Researcher: The target is a bacterial type III effector, possibly just one domain of it: MALGFGMKMELQQFLDALASSPEKIEFETTMAVIEDNYDFTPAAFTNGNTQNDANENNGSCKIFAFGLLNALDKEATLACFGRFYREDVLLHPENNDHQNIRNFMVTGWEGIQFETSALTAK

The starting nanobody, numbered sequentially along the chain, is: EVQLQESGGGLVQAGGSLRLSCAASGSTQGIARMGWYRQAPGKQREVVAVINIAGPKMYVDSVKGRFTISRDNAKNTVYLQMNSLKPEDTAVYYCNVKPSYRDGEEEWGKGTLVTVSS

In silico complex, binder last:
């Protein structure tokens, strides 16, 4: 990837990188692309057995809303969590951290329900 | 290619209800998300509701509790039940379908006009 000297990652560039090199996606890059392209409004959502109030787990809120709007599949959505998924969750199946990631691995999109849209395109 | 056929628009008094339908035909096997957008005169097109093929739904805040999106996967048809309509809901409503993020571009219907009179 070329160095970005103050440049924001364009949404299509991120989606292309997600498709071709999901294992290289960093959580911070996901957050930046969402911030650059959307206005965020905290929203409540359900994810399997976990209910998230507005402003609980805003990273997950943003990623799941982003995935719904951009039609990401389950694996692409998980990849957006970067090392929280690849390392914290996958390498430690016995831990109980990152419940939104772990729940999504089990129920996928079927377990997701939003109250309202958390993202509005700029 | 996907073709979209919207129906159900019209003129209704405030407080009334309408049900929009959008049938998708053609190469529908790759559809991952269906939805309804609207555009009022002089405004940008905005999302109203989306539904993922796996079931999850999301609504713009101004329609929460009043509108319900649903789909019939066997018929590749998405519906928007619009209750408690307000004059602010007056717009052209567009059906939209989107394949998986790597499988192509979204497709739009021609739109159906909804006019809500006070």
């Amino acid at each position: 990837m070329a160095l970005g000297f103050g440049m924001k990652m364009e949404l299509q560039q991120f989606l292309d990188a997600l498709a071709s090199s999901p294992e290289k996606i960093e959580f911070e890059t996901t957050m930046a692309v969402i911030e650059d392209n959307y206005d965020f409004t905290p929203a409540a959502f359900t994810n399997g057995n976990t209910q998230n109030d507005a402003n609980e787990n805003n990273g997950s809120c943003k990623i799941f809303a982003f995935g719904l709007l951009n039609a990401l599949d389950k694996e692409a959505t998980l990849a957006c969590f970067g090392r929280f998924y690849r390392e914290d969750v996958l390498l430690h199946p016995e831990n109980n951290d990152h419940q939104n990631i772990r729940n999504f691995m089990v129920t996928g999109w079927e377990g997701i329900q939003f109250e309202t849209s958390a993202l509005t395109a700029k | 290619e996907v073709q979209l056929q919207e129906s159900g628009g019209g003129l209704v008094q405030a407080g009334g209800s309408l049900r929009l339908s959008c049938a998708a035909s053609g190469s529908t096997q790759g559809i991952a998300r269906m939805g309804w957008y609207r555009q009022a005169p002089g405004k940008q097109r905005e999302v109203v509701a989306v539904i993922n093929i796996a079931g999850p739904k999301m609504y713009v805040d101004s329609v929460k509790g009043r509108f319900t999106i649903s789909r019939d996967n066997a018929k590749n048809t998405v519906y928007l039940q619009m209750n408690s309509l307000k004059p602010e809901d007056t717009a052209v409503y567009y059906c939209n379908v989107k394949p998986s993020y790597r499988d192509g571009e979204e497709e739009w219907g021609k739109g159906t006009l909804v006019t809500v009179s006070s």

Modeller: All the structures and binding outcomes here are computed predictions rather than measurements.

Researcher: The first variant is R102I. In the nanobody's CDR3, R102 forms a salt bridge with the target's D73. What is the predicted effect on binding?

Modeller: Decline, and a large one. The variant cannot be placed on the target with confidence. Isoleucine has no charge to pair with D73, so the salt bridge probably helps anchor the loop. The starting design remains the template, the best so far and the base for the next variant.

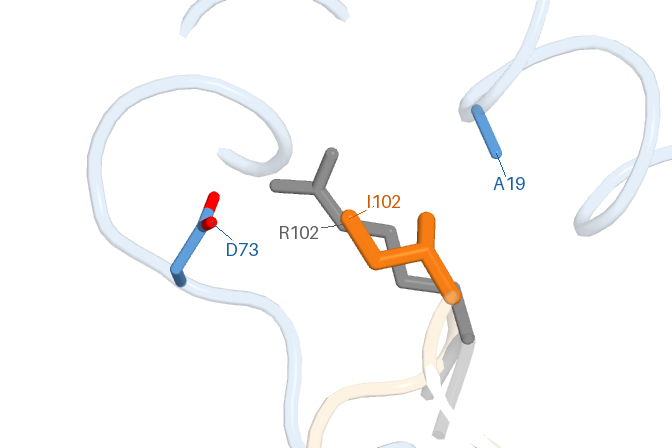
R102I near the target's A19 and D73, with the old side chain gray, the new one orange and target residues blue. Here and below, any dashes link polar atoms that lie close in one sampled model; a bond that most other predictions lack is treated as absent in the text.

Researcher: Next door, Y101 rests against the target's L15, L18, A19, L72 and A76, and shares a backbone hydrogen bond with A71. Gain, loss or no change from Y101A?

Modeller: A large predicted loss, again without a reliable pose. Those target residues make a hydrophobic pocket, which alanine is presumably too small to fill. Y101 stays.

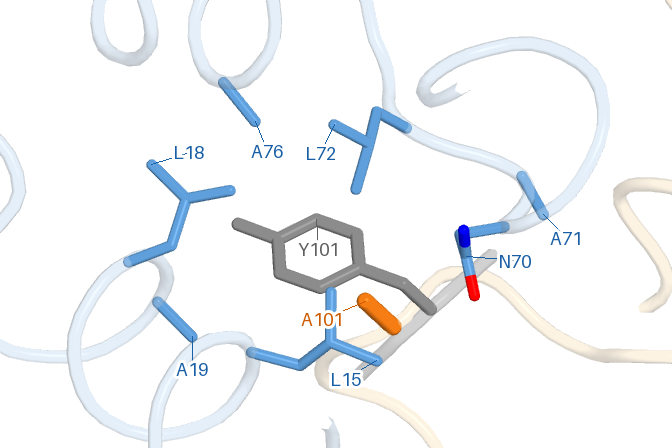
Y101A among the target's L15, L18, A19, A71, L72 and A76.

Researcher: In CDR1, R33 hydrogen bonds to the backbone of the target's L69. Would R33E be preferred over the template?

Modeller: Yes, it is predicted to bind better. E33 only grazes the target's L68, L69 and A71, and the nanobody's K98 loses contact with N70. No new interaction explains the gain, though arginine may be too bulky for this spot. R33E goes into the template.

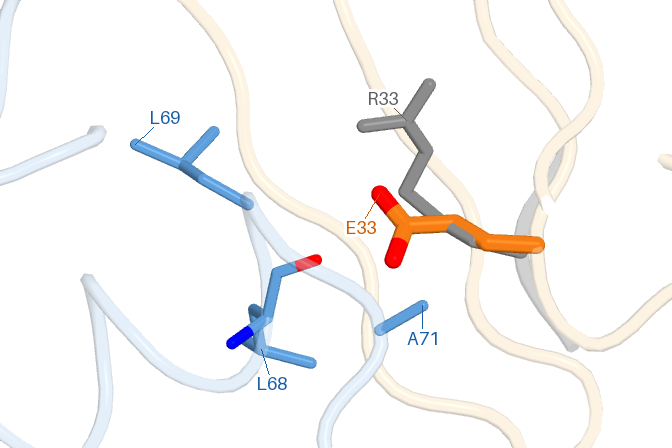
R33E beside the target's L68, L69 and A71.

Researcher: Now P56A+Y59R, in CDR2. P56 touches the target's L68, W109 and I112, while Y59 makes a backbone hydrogen bond with S117. What is the forecast?

Modeller: Improvement, by a wide predicted margin. A56 still touches L68 and W109. R59 keeps the S117 bond and lies along the target's E115, adding a salt bridge and a hydrogen bond to its backbone. The nanobody's E33 also settles against A71. Charge pairing may help, as may relief from proline's rigidity, but the effects cannot be separated. Both mutations are carried forward.

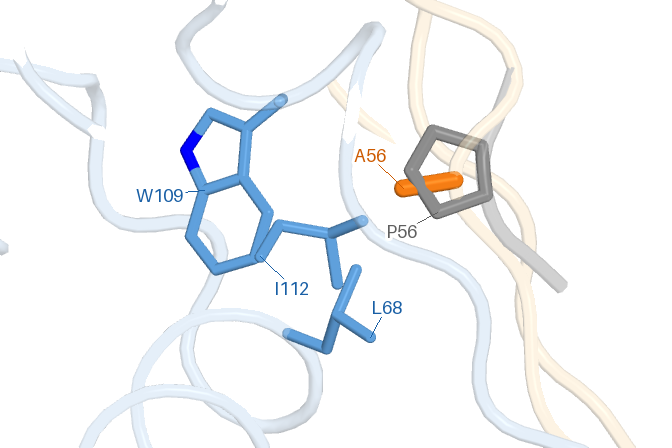
P56A with the target's L68, W109 and I112.

Researcher: A56 now sits against the target's L68 and W109. Is A56G a gain, a loss or no change?

Modeller: A large loss is predicted. G56 forms a backbone hydrogen bond with W109, and the nanobody's K57 forms one with the target's F114, but the nonpolar contacts at 56 go and the nanobody's A54 leaves E110. The methyl group likely fills a small hollow, and glycine may also loosen the loop. Alanine stays.

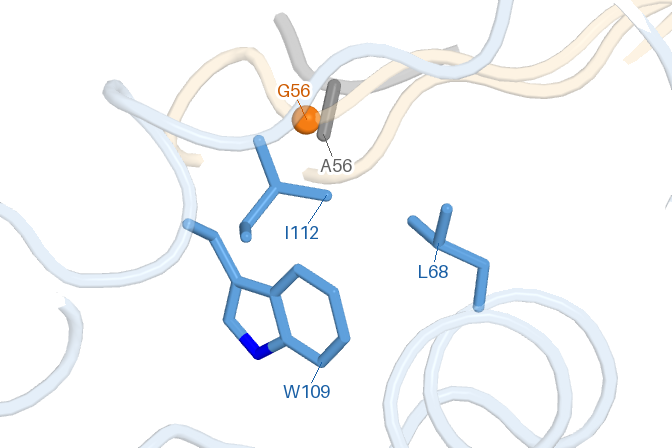
A56G near the target's L68, W109 and I112.

Researcher: Take K57T+R59Y. K57 brushes the target's L68 and F114, and R59 engages E115 and the S117 backbone. Would this be favored over the template?

Modeller: No, the template is expected to bind better. T57 hydrogen bonds to the target's Q113, and Y59 keeps only the S117 bond. The nanobody's K64 takes up a salt bridge with E115, apparently without making up the difference. Either mutation could be responsible, and neither is kept.

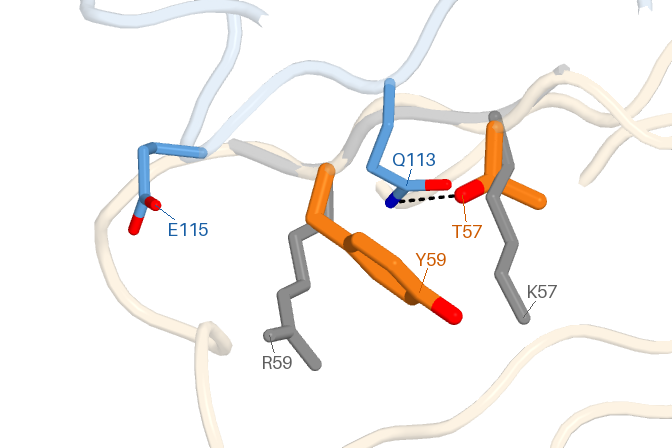
K57T+R59Y with the target's Q113 and E115.

Researcher: In N52T+S100E, CDR2's N52 starts against the target's L68, and CDR3's S100 lightly touches A71 and D73. A verdict on the modelled effect?

Modeller: Decline, a steep one. T52 makes only glancing contact with L68 and W109, E100 puts a negative charge near D73, and the nanobody's R59 no longer lies against E115. Poorer packing and charge repulsion are both plausible causes. The template stands.

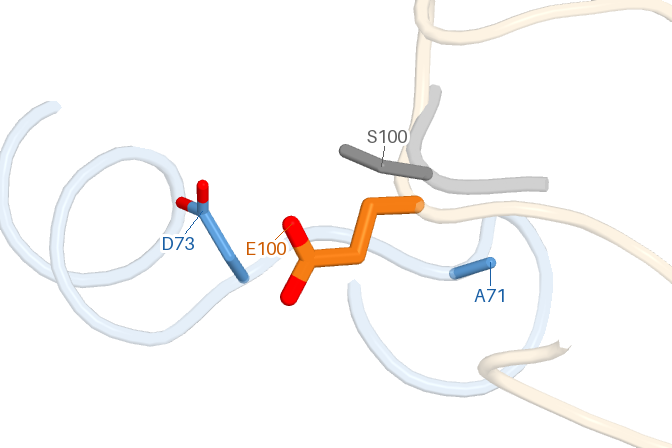
S100E next to the target's A71 and D73.

Researcher: What about K98H+Y101Q, both in CDR3? K98 touches the target's A71, and Y101 fills the pocket around L15, L18 and L72. Gain, loss or no change?

Modeller: A predicted loss. H98 preserves the A71 contact, but Q101 touches only L72 and lacks the backbone bond to A71. A polar amide seems a poor substitute for a ring in this pocket, although H98 may contribute. Both are dropped.

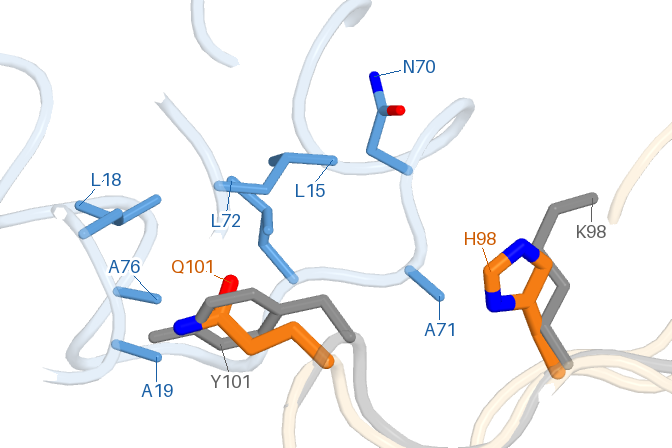
K98H+Y101Q with the target's L15, L18, A19, A71, L72 and A76.

Researcher: Back in CDR1, E33 leans on the target's A71. Would E33V be preferred to the template?

Modeller: Yes, its predicted binding is better. V33 touches A71 too, and the nanobody's Y101 gains side-chain contact with that alanine as K98 gives it up. A compact, uncharged residue probably suits this largely nonpolar surface better than arginine or glutamate. V33 joins the template.

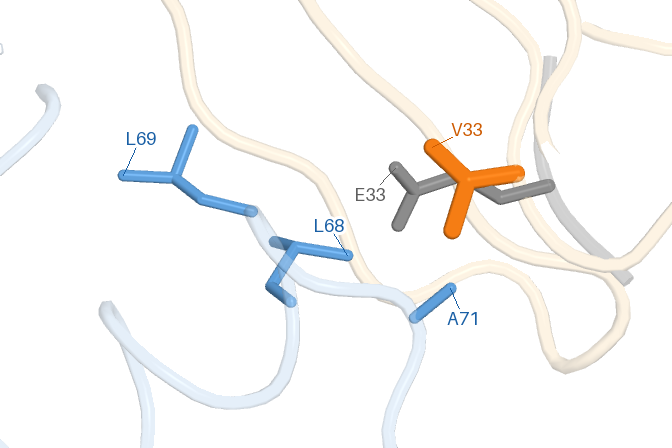
E33V beside the target's L68, L69 and A71.

Researcher: In this template, A56 touches the target's W109 and I112. How would you sum up A56I?

Modeller: Decline, and the predicted drop is large. I56 touches the same residues, but the nanobody's A54 loses W109 and E110, and R59 no longer rests along E115. The branched side chain probably pushes its neighbors off the surface. With glycine also faring badly, the space looks sized for alanine, which stays.

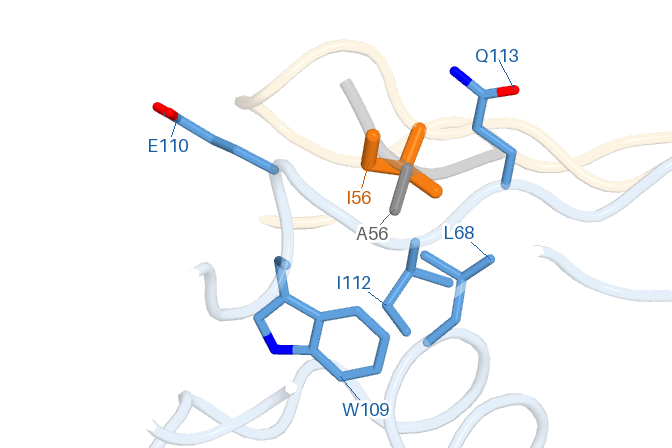
A56I among the target's L68, W109, E110, I112 and Q113.

Researcher: Next is N52E+G55Y, in CDR2. N52 contacts the target's L68 and W109, and the backbone of G55 hydrogen bonds to Q113. Gain, loss or no change?

Modeller: A large predicted loss, with no trustworthy pose from which to read contacts. Glutamate may be unwelcome against nonpolar residues, or tyrosine may not fit where the loop uses glycine. The template is unchanged.

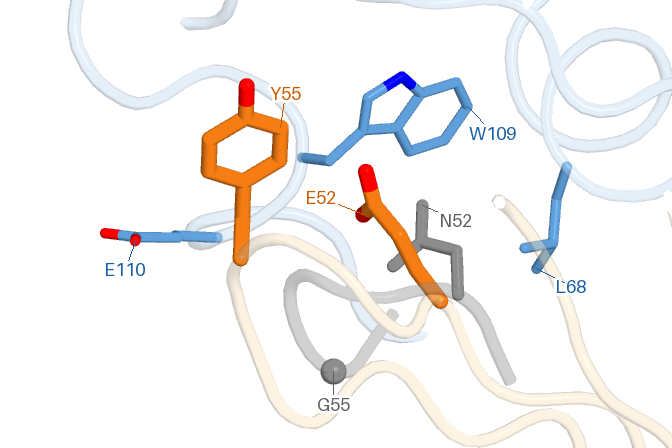
N52E+G55Y laid onto the earlier design's pose, with the target's L68, W109 and E110.

Researcher: Consider A56G+Y101S. A56 meets the target's W109 and I112, and Y101 occupies the pocket by L15, L18 and L72. Would this variant be preferred?

Modeller: No, the template is predicted to bind far better, and the variant's placement is uncertain. Shrinking either residue alone is already costly in the predictions, so this pair probably weakens both patches at once. Neither mutation is adopted.

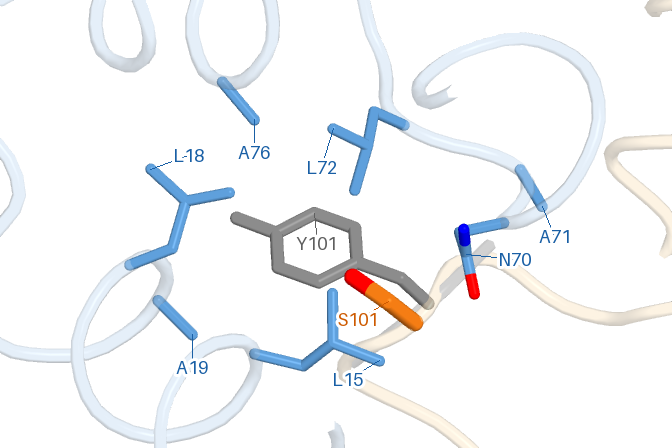
Y101S among the target's L15, L18, A19, A71, L72 and A76.

Researcher: For A54V+S100D, CDR2's A54 touches the target's W109 and E110, and S100 just reaches A71. What effect is expected?

Modeller: None, near enough. V54 keeps alanine's contacts, and D100 brings a like charge close to the target's D73. The nanobody's R102 gains contact with A19, while A56 loses W109 and I112 and Y101 loses some contact with A71. An acid at 100 seems tolerable here, which casts suspicion on N52T in the earlier pair, though aspartate is shorter than glutamate and V54 could mask a cost. The template stays.

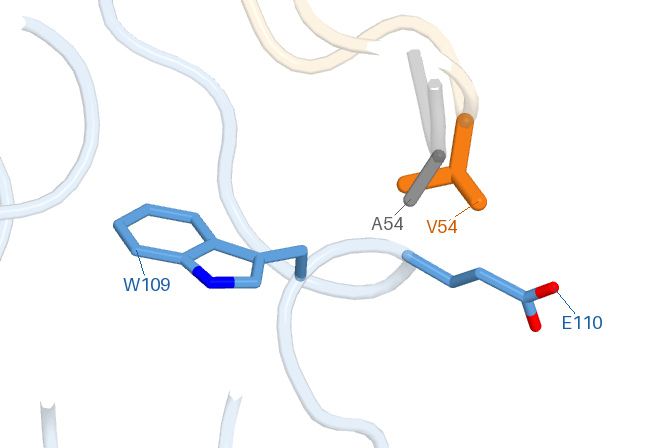
A54V against the target's W109 and E110.

Researcher: K57T+R59Y comes up again, now with V33 present. K57 has a backbone hydrogen bond with the target's F114, and R59 engages E115 and S117. Gain, loss or no change?

Modeller: A predicted loss, as before. T57 keeps the F114 bond and adds one to Q113, while Y59 holds only S117. The nanobody's K64 again pairs with E115, and A56 slips off W109. The pair seems unfavorable with either residue at 33, and is left out.

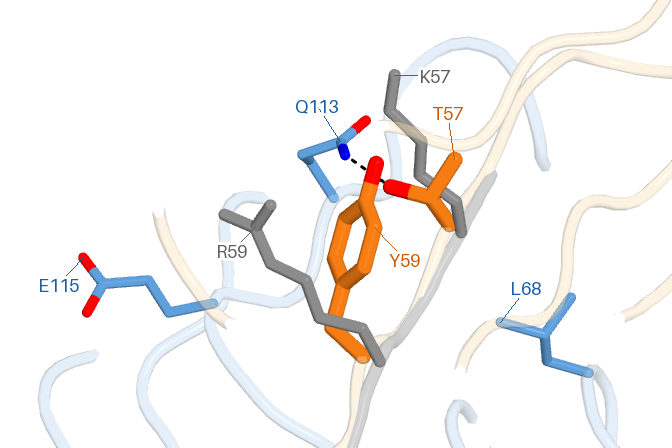
K57T+R59Y near the target's L68, Q113 and E115.

Researcher: In CDR3, P99 makes only faint contact with the target's A71. Would P99I be chosen over the template?

Modeller: No, neither is predicted to bind clearly better. I99 has no stable contact with the target. The nanobody's K98 regains A71, while Y101 loses its backbone bond there and A56 loses W109. Position 99 probably lies too far off the surface for a hydrophobic side chain to help. Proline is retained.

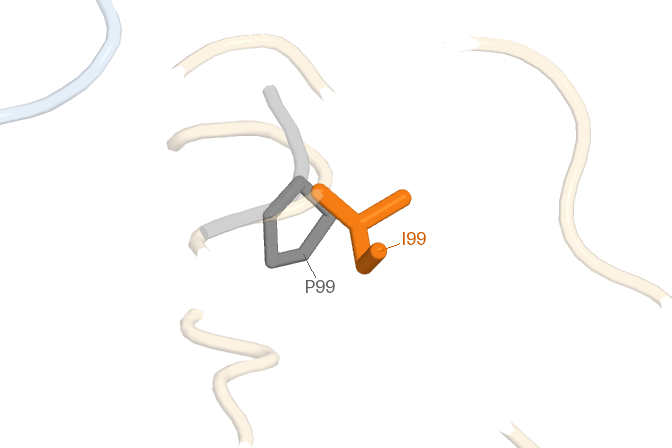
P99I, with no target residue close enough to be drawn.

Researcher: Now M58Y+R102E. CDR2's M58 nestles among the target's A65, L68, L69, F114 and S117, and R102 pairs with D73. What is the predicted consequence?

Modeller: Decline, a severe one. Y58 hydrogen bonds to the backbone of the target's A118 and L119 but loses A65 and L68. The nanobody's A56 picks up L68, and R59 loosens its hold on E115. E102 replaces attraction to D73 with likely repulsion. Since R102I alone is so damaging, the charge reversal could be enough, leaving tyrosine's share unknown. Both are discarded.

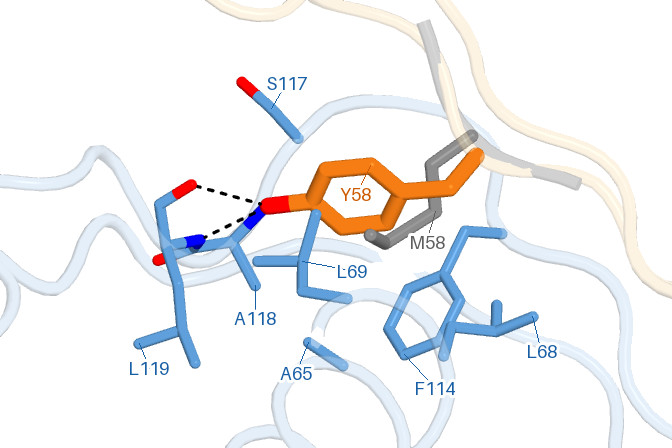
M58Y with the target's A65, L68, L69, F114, S117, A118 and L119.

Researcher: R59 has its salt bridge and other contacts with the target's E115, plus the backbone bond to S117. Gain, loss or no change from R59N alone?

Modeller: Essentially no change is predicted. N59 keeps only the S117 bond, and the nanobody's A56 and Y101 lose side-chain contact with W109 and A71, respectively. The salt bridge therefore looks dispensable, and its loss alone is unlikely to explain K57T+R59Y. The template keeps arginine.

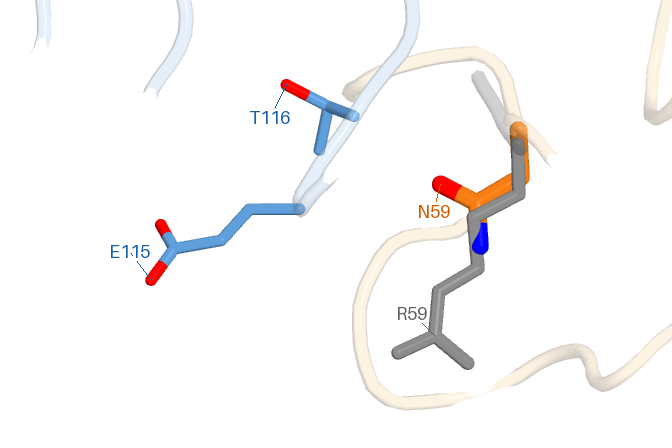
R59N near the target's E115 and T116.

Researcher: R59Q replaces that same arginine, the partner of the target's E115 and S117. Would it be preferred?

Modeller: No, the two are expected to bind about equally. Q59 keeps the S117 backbone bond, and the nanobody's K64 trades its packing against E115 for a salt bridge. Every residue tried at 59 preserves that backbone bond, so it may matter more than the charge. R59 stays.

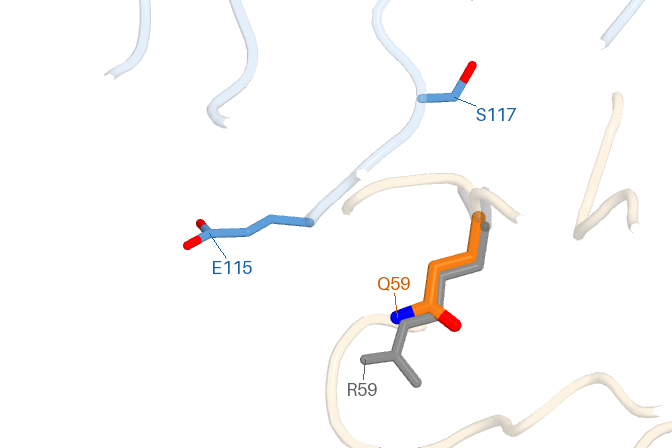
R59Q with the target's E115 and S117.

Researcher: Then K57M+Y101F. K57 bonds to the target's F114 through the backbone, and Y101 contacts L15, L18, A19, A71, L72 and A76. A verdict on the predicted effect?

Modeller: None to speak of. F101 reproduces tyrosine's contacts, including the backbone bond to A71, which suggests the ring matters and the hydroxyl does not. M57 loses the F114 bond and only skims the target's L68, Q113 and F114. The nanobody's A56 and R59 lose packing against W109 and E115, respectively. The template is kept.

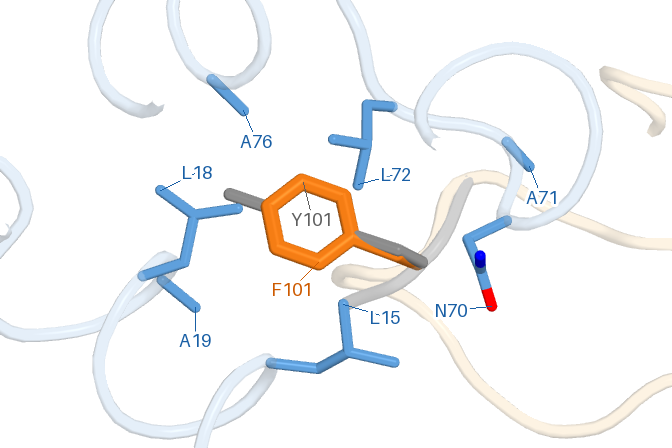
Y101F among the target's L15, L18, A19, A71, L72 and A76.

Researcher: Which design is best overall?

Modeller: The one carrying R33V+P56A+Y59R relative to the start. It is predicted to bind far better than the starting design, with a confidently modelled interface. Its sequence is: EVQLQESGGGLVQAGGSLRLSCAASGSTQGIAVMGWYRQAPGKQREVVAVINIAGAKMRVDSVKGRFTISRDNAKNTVYLQMNSLKPEDTAVYYCNVKPSYRDGEEEWGKGTLVTVSS

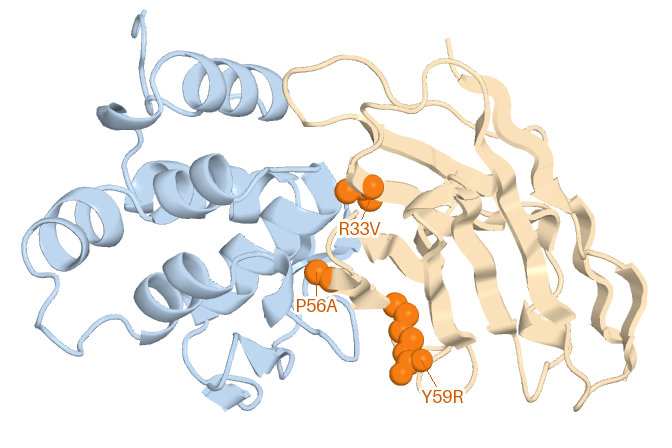
The whole final complex, with the target pale blue, the nanobody pale orange and the side chains that differ from the start as orange spheres.

Researcher: So what does this target want from a binder?

Modeller: In CDR3, the predictions favor an aromatic ring at 101, tyrosine or phenylalanine, for the pocket formed by the target's L15, L18, A19, L72 and A76. Beside it they favor arginine at 102, facing D73. In CDR1, valine at 33 does better against the target's A71 than the charged residues tried.

In CDR2, they favor alanine at 56, by the target's W109 and I112. The nanobody's M58 covers the patch around L68, L69 and F114, and N52 and G55 lie by W109 and Q113, respectively. These look worth keeping, though they are changed only in pairs. The backbone at 57 and 59 bonds to the target's F114 and S117, with arginine, asparagine and glutamine about equal at 59. Framework residues D61 and K64 rest against the target's T116, with K64 also reaching E115.

The predictions argue against small or strongly polar residues at 101, removing or reversing the charge at 102, glycine or isoleucine at 56, and the K57T+R59Y pair.